Student: The target is a phage envelope protein from Legionella: MIDAINTIKASLKKCYENDSDFLEHVNKIAAVGVKAYKVNLRNKSITYYFTDDSIHQEELLMPMAFRFGEFDQQKLANALEEVQKKIITYPEFLERITIAGINRYGVFIDEAKVIYYGERGSVTEYFPLSRKHG

The starting minibinder is: DEALEKLRIALGSLFQSVEKSDPVTPDDIAEIDRILDTFGSEAARQARKYLNQFIAIYRKYGTSDKVGKARAEYQIDRMESFYQDLEAERAAQ

The two are predicted to dock like this:
Amino acid sequence: MIDAINTIKASLKKCYENDSDFLEHVNKIAAVGVKAYKVNLRNKSITYYFTDDSIHQEELLMPMAFRFGEFDQQKLANALEEVQKKIITYPEFLERITIAGINRYGVFIDEAKVIYYGERGSVTEYFPLSRKHG
Amino acid sequence: DEALEKLRIALGSLFQSVEKSDPVTPDDIAEIDRILDTFGSEAARQARKYLNQFIAIYRKYGTSDKVGKARAEYQIDRMESFYQDLEAERAAQ
Repeated sequence: MIDAINTIKASLKKCYENDSDFLEHVNKIAAVGVKAYKVNLRNKSITYYFTDDSIHQEELLMPMAFRFGEFDQQKLANALEEVQKKIITYPEFLERITIAGINRYGVFIDEAKVIYYGERGSVTEYFPLSRKHG
Repeated sequence: DEALEKLRIALGSLFQSVEKSDPVTPDDIAEIDRILDTFGSEAARQARKYLNQFIAIYRKYGTSDKVGKARAEYQIDRMESFYQDLEAERAAQ
């Protein structure tokens, strides 16, 4: 558990510093027993759920407090494309999806999907699993 | 579909009760259970599994702090993750 928490913290730090991306983060945390995690934009927390049903919470480092916009799938899709292409950083991505009306998102590694939740809807995106992890 | 709309409302209300640390009542749970009974798919069985886990987690840990909220919310988020499967089932009928 302690080694897994240190791995999570190190990987998350790299994400904030634009030194790691979403898939790299997912691969690293899955390797230490994370089955899912949730980013909560309302209370600024990240919660990691382990295969043994234990949890670990981190504070989400968002330097800007932000108004939630109305749910807008196109703004979400644009933010996703830009963060994947490294046009924007992870903190900028969090700001953009807040403006797009997303109040939280869950990454379900066992199903290789991300669900972005807004007040009046949700968007499901799928991601490729690492070939080394199947 | 009226059942899917009722489920969305019920799960949304449950999530808000958890977020606000408002009491979750047996009637709240029974409504979700009743709606899920109207489905016969694997997705509905999986959603019910998470409903049962929510009940156990809620009784054991409550929702008074961030960790307790996170445990309860995970179960609700998992139930909600089956909306697309449940919607597809109804559209096919």

Tutor: All structures and binding changes here are computed predictions, not observations.

Student: The binder's E73, on helix 4, forms a salt bridge with target K38. Briefly, what does E73I do to binding?

Tutor: It impairs predicted binding, and no reliable pose emerges. Isoleucine cannot pair with lysine's charge, a likely cause. The starting design remains the incumbent, our best so far.

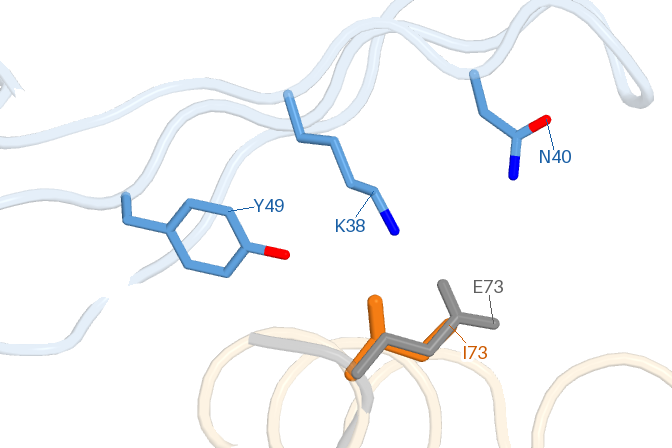
E73I near target K38, N40 and Y49, with the old side chain gray, the new one orange and target residues blue. Here and below, any dashes link polar atoms that lie close in one sampled model; the text counts only contacts that most of the models share.

Student: Binder V67 grazes target I55. True or false: with V67A/E73Y, which also replaces the partner of target K38, the binder holds less well than the incumbent.

Tutor: True, it is predicted to bind less well, and its placement is uncertain. The missing negative charge may again be responsible, though V67A could contribute.

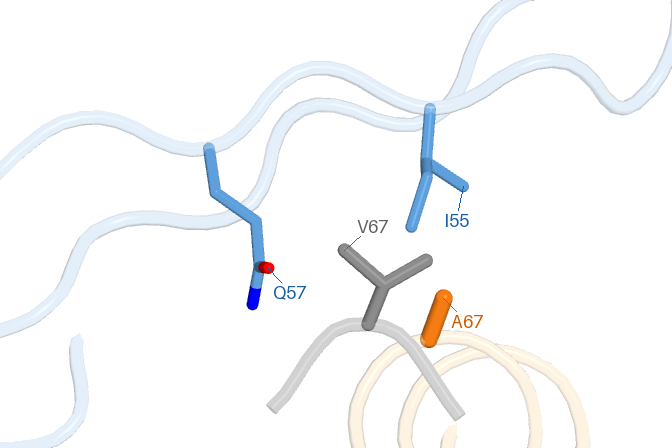
V67A beside target I55 and Q57.

Student: Binder E80 pairs with target R104 and rests against Y117. Would E73R/E80Q, changing both glutamates, outcompete the incumbent?

Tutor: No, it would plausibly lose by a wide margin. No dependable pose is found, but arginine could repel target K38, and glutamine cannot keep the salt bridge to R104.

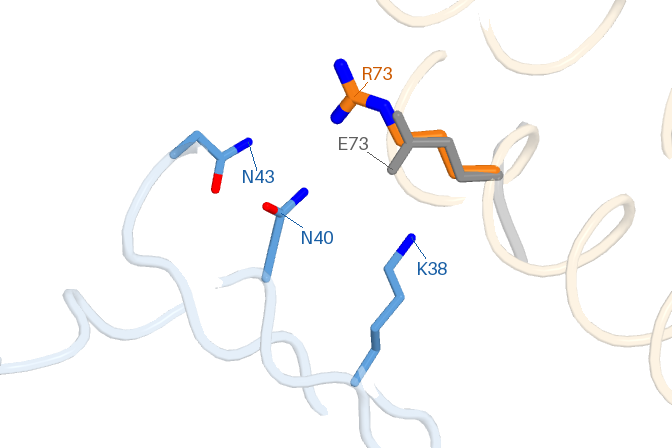
E73R laid onto the incumbent's pose, near target K38, N40 and N43.

Student: Binder Y74 lies against target K35 and Y49, while binder D77 bridges target K38 and R104 and touches Y117. How does Y74V/D77I affect binding?

Tutor: It greatly impairs modelled binding, leaving no trustworthy pose. Losing an aromatic surface and an acid between two positive charges could each hurt.

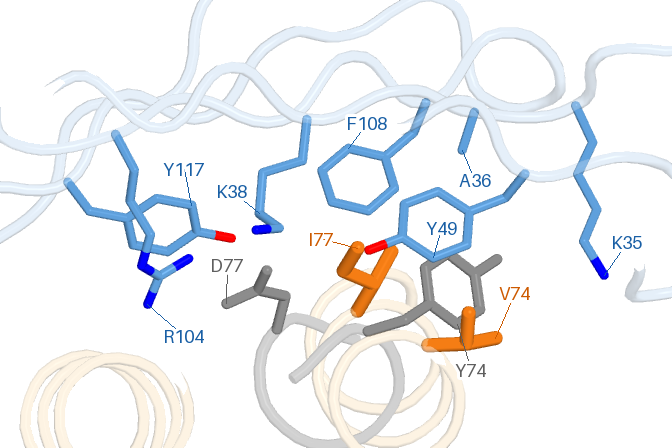
Y74V/D77I among target K35, K38, Y49, R104 and Y117.

Student: Binder V67 skims target I55, A70 has a backbone hydrogen bond with target Y49, and Q84 brushes target T124 and Y126. True or false: V67F/A70F/Q84H weakens binding.

Tutor: True, in the prediction. F67 meets target I55, F70 covers target T47, I55 and Q57, and H84 hydrogen-bonds to the backbone of target S122. But binder E73 loses its bridge to K38, which may outweigh those additions.

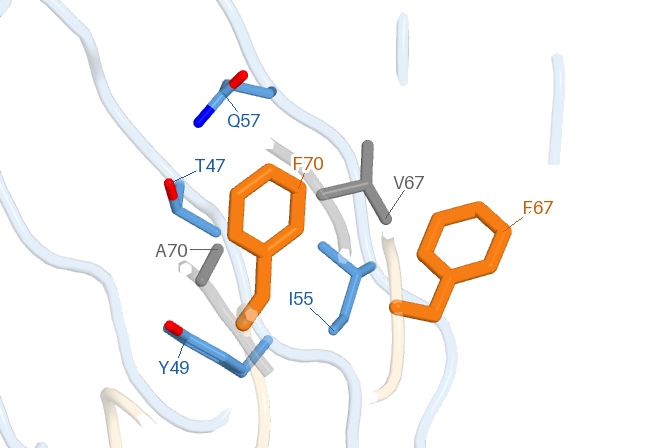
V67F and A70F with target T47, Y49, I55 and Q57.

Student: Would A70L/E80Y outcompete the incumbent? It replaces the alanine by target Y49 and the glutamate paired with target R104.

Tutor: Yes, plausibly it would, and it becomes the incumbent. L70 keeps the backbone bond and reaches target T47 and I55, while Y80 lies against target Y117 and S122. Added packing seems to repay the lost salt bridge, though neither swap is tested alone.

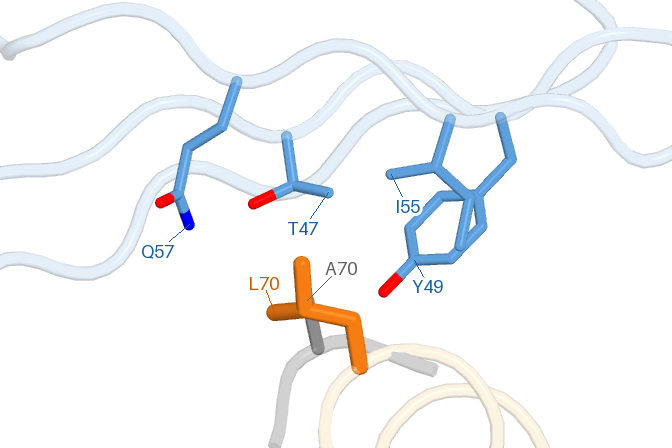
A70L with target T47, Y49, I55 and Q57.

Student: Binder R71 now hydrogen-bonds to the backbone of target D53, and Y74 touches target A36, Y49 and F108. What does R71A/Y74W do?

Tutor: It sharply impairs predicted binding. W74 keeps those neighbours and adds target K35, but A71 loses the hydrogen bond, and binder D77 slips off target Y117. Either the missing arginine or the bulkier ring could be responsible.

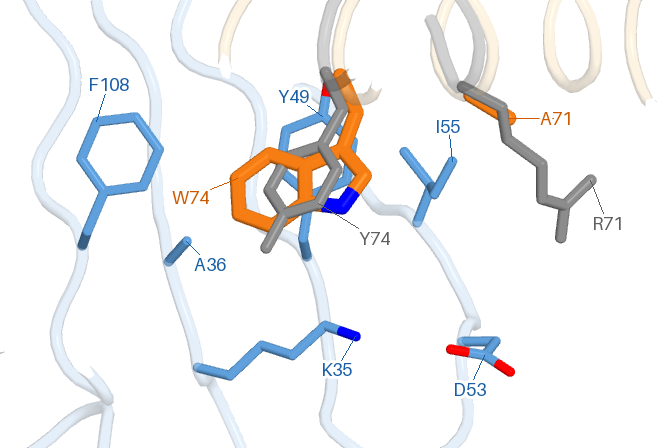
R71A/Y74W among target K35, A36, Y49, D53 and F108.

Student: Binder F15, on helix 1, leans on target R104. Binder R78 touches target F108 and pairs with D110 and E111. True or false: F15V/R78Y binds less well.

Tutor: True, far less well by prediction. V15 hardly reaches R104. Y78 packs broadly and hydrogen-bonds to target D110, but cannot form salt bridges. Binder R8 and E19 also lose contact with target R120 and N40, respectively, suggesting that helix 1 loosens.

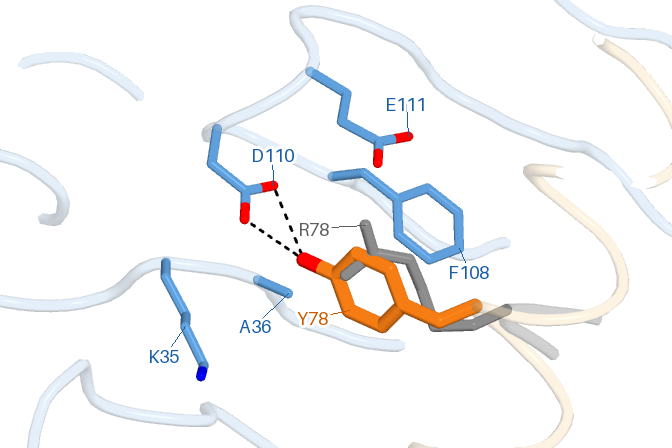
R78Y near target A36, F108, D110 and E111.

Student: Binder E19 hydrogen-bonds to target N40 and pairs with R42. Would F15Y/E19D/D77N, which also changes neighbours of target R104, outcompete the incumbent?

Tutor: No, it would plausibly lose. Y15 gains a hydrogen bond to target K38, but the shorter D19 only grazes target N40 and N43. Neutral N77 hydrogen-bonds to R104 without the former salt bridges. Lost charge pairing probably dominates.

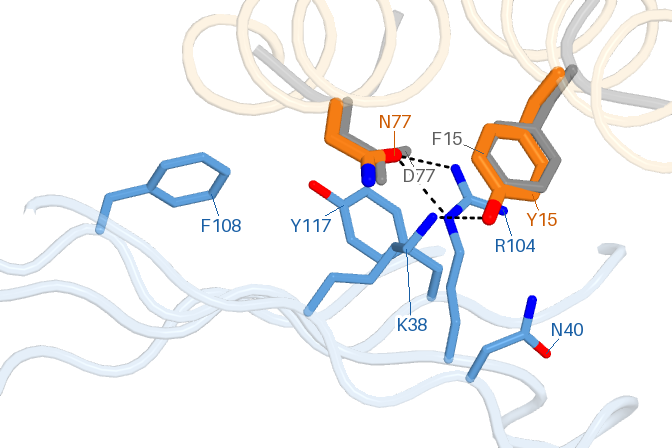
F15Y and D77N with target K38, N40, R104 and Y117.

Student: And Y74I/R78Y, replacing the ring on target A36, Y49 and F108 and the arginine by target D110 and E111?

Tutor: It badly impairs computed binding. I74 retains only Y49, and Y78 again trades salt bridges for packing and a hydrogen bond. Both variants with Y78 fare poorly, hinting that charge matters there, though each carries another swap.

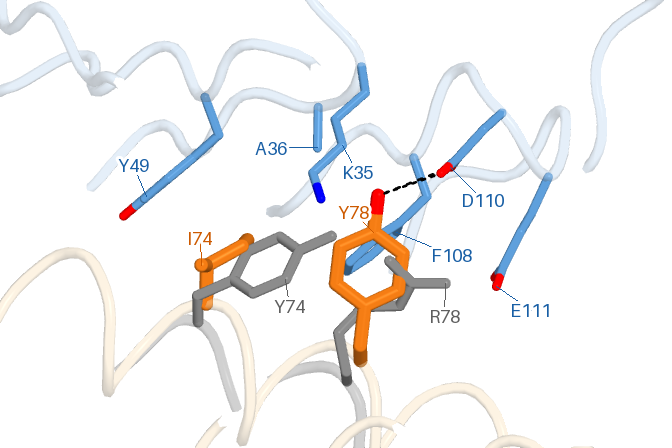
Y74I/R78Y among target A36, Y49, F108, D110 and E111.

Student: V67I/D77W/R78I alters a light contact with target I55 and removes partners of target K38, R104, D110 and E111. True or false: binding suffers.

Tutor: True, it is expected to suffer greatly, and no convincing pose appears. Hydrophobic replacements would probably leave those target charges poorly compensated, and tryptophan may be too large.

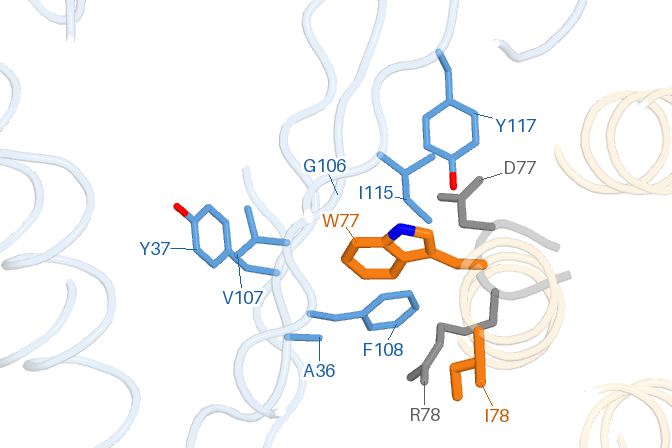
D77W and R78I near target A36, F108, I115 and Y117.

Student: Binder S81 has a backbone hydrogen bond with target K113 and touches I115. Would S81L outcompete the incumbent?

Tutor: Yes, plausibly, so it is carried forward. L81 nestles among target F108, E111, K113 and I115. This lone swap earns the credit, probably by burying nonpolar surface, including the carbon stems of the charged residues. The gain comes despite binder R78 losing its bridge to target D110.

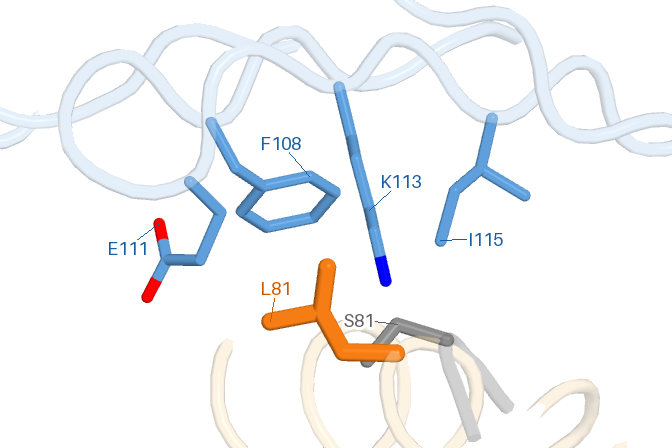
S81L with target F108, E111, K113 and I115.

Student: Binder F15 rests on target R104, Q46 on helix 3 has no lasting contact, and Q84 touches target T124 and hydrogen-bonds to Y126. What does F15Y/Q46E/Q84I do?

Tutor: It improves predicted binding and becomes the incumbent. Y15 keeps R104 and hydrogen-bonds to target K38, I84 keeps only T124, and E46 makes no steady contact. Binder Y80 also gains a hydrogen bond to target S122. The new hydroxyl is an appealing explanation, but it isn't isolated, and it appeared earlier in a losing variant.

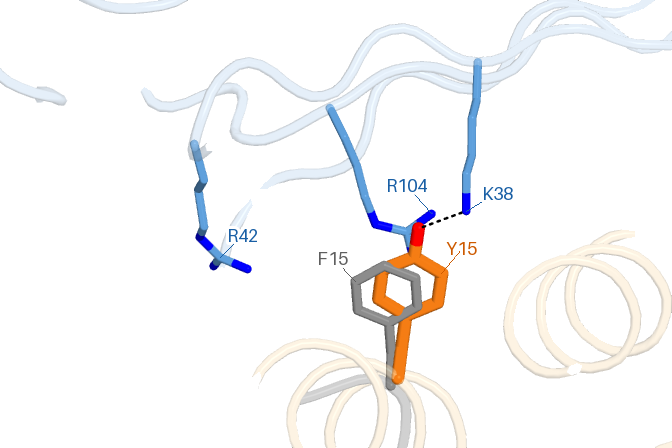
F15Y beside target K38, R42 and R104.

Student: Binder Y80 contacts target I115, Y117 and S122, and L81 contacts target F108, E111 and I115. True or false: Y80R/L81F binds less well.

Tutor: True, the predicted loss is large. F81 keeps leucine's neighbours, but R80 gives up tyrosine's contacts and sits near the positive target R104. Repulsion and lost packing are the likely costs.

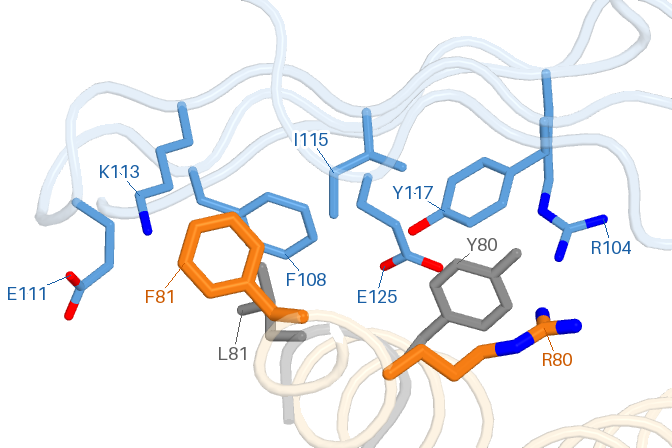
Y80R/L81F among target R104, F108, E111, I115 and Y117.

Student: Binder L70 covers target T47 and I55, R78 pairs with target E111, and L81 sits by target F108. Would L70R/R78Q/L81H outcompete the incumbent?

Tutor: No, it would plausibly lose heavily, with no settled pose. Making both leucines polar while removing a salt bridge probably strips away too much.

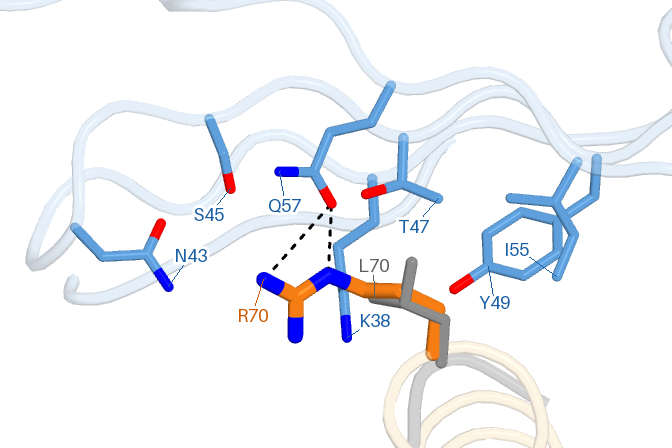
L70R near target K38, T47, Y49 and I55.

Student: What about Y74N/R78A, removing the ring on target K35 and Y49 and the bridge to target E111?

Tutor: It severely impairs modelled binding, and the binder cannot be placed reliably. These small side chains presumably replace neither the ring's surface nor arginine's reach and charge.

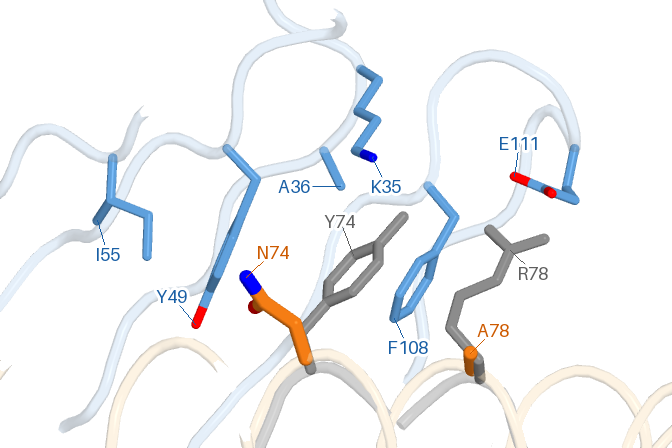
Y74N/R78A laid onto the incumbent's pose, near target K35, Y49, F108 and E111.

Student: Binder G68 has no steady contact, while L70 lies on target T47 and I55. True or false: G68A/L70A weakens binding.

Tutor: False, it is predicted to bind about as well, and the incumbent stays. A70 loses that packing but keeps the backbone bond with target Y49. Leucine thus looks dispensable, unless A68 compensates, which hints that E80Y drove their earlier joint gain.

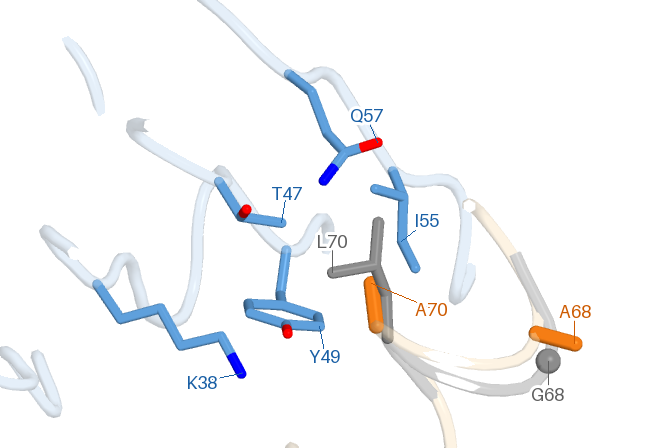
G68A/L70A with target T47, Y49, I55 and Q57.

Student: Binder Y15 contacts target K38 and R104. Binder D77 pairs with target R104, touches F108 and hydrogen-bonds to Y117. Would Y15Q/D77A outcompete the incumbent?

Tutor: No, it would plausibly fall far behind. Q15 still touches R104, and A77 still touches F108, but their hydrogen bonds and salt bridge vanish. Contact alone seems insufficient in this polar patch.

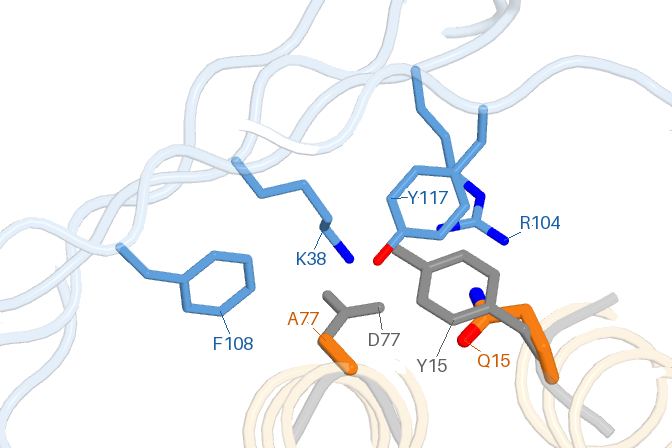
Y15Q/D77A with target K38, R104, F108 and Y117.

Student: How does L70K/R78Q/Y80R affect binding? The old residues touch target T47 and I55, E111, and the patch around Y117, respectively.

Tutor: It strongly impairs predicted binding, with no credible pose. Q78 cannot form the salt bridge, and the new positive charges may be unwelcome near target K38 and R104.

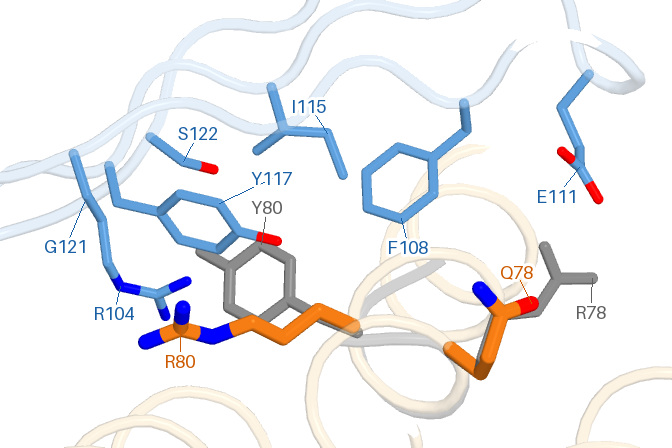
R78Q and Y80R laid onto the incumbent's pose, near target R104, E111, I115 and Y117.

Student: Which design comes out best overall?

Tutor: The one carrying F15Y/Q46E/A70L/E80Y/S81L/Q84I, predicted to bind far better than the start, with a confidently modelled interface: DEALEKLRIALGSLYQSVEKSDPVTPDDIAEIDRILDTFGSEAAREARKYLNQFIAIYRKYGTSDKVGKLRAEYQIDRMYLFYIDLEAERAAQ

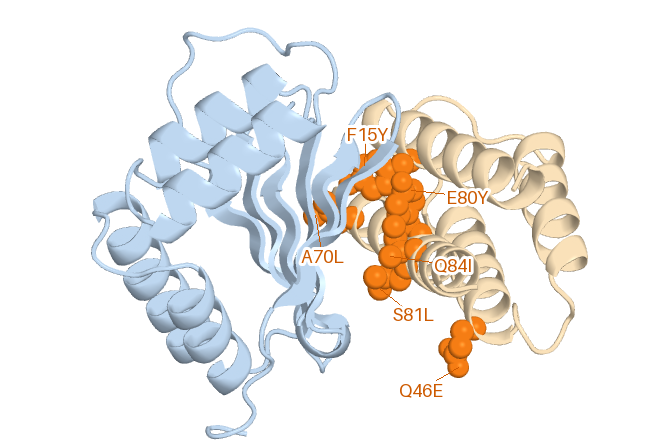
The final complex, with the target pale blue, the binder pale orange and side chains that differ from the start as orange spheres.

Student: So what does this target want from a binder?

Tutor: The predictions favor helix 4 lying across the target's strands with matched charges: acids at binder 73 and 77 for target K38 and R104, and arginine at 78 for target E111. Helix 1 supports this, with Y15 by target K38 and R104, and E19 reaching target N40 and R42.

For packing, they favor tyrosine at binder 74 against target K35 and Y49, tyrosine at 80 against target Y117 and S122, and leucine at 81 by target F108 and I115. Binder position 70 appears to accept alanine or leucine. Only positions 73 and 81 are tested alone, so the other preferences are less certain.

They disfavor positive charges near target K38 and R104, shrinking Y74, and giving up the charges at binder 73, 77 or 78 for extra bulk.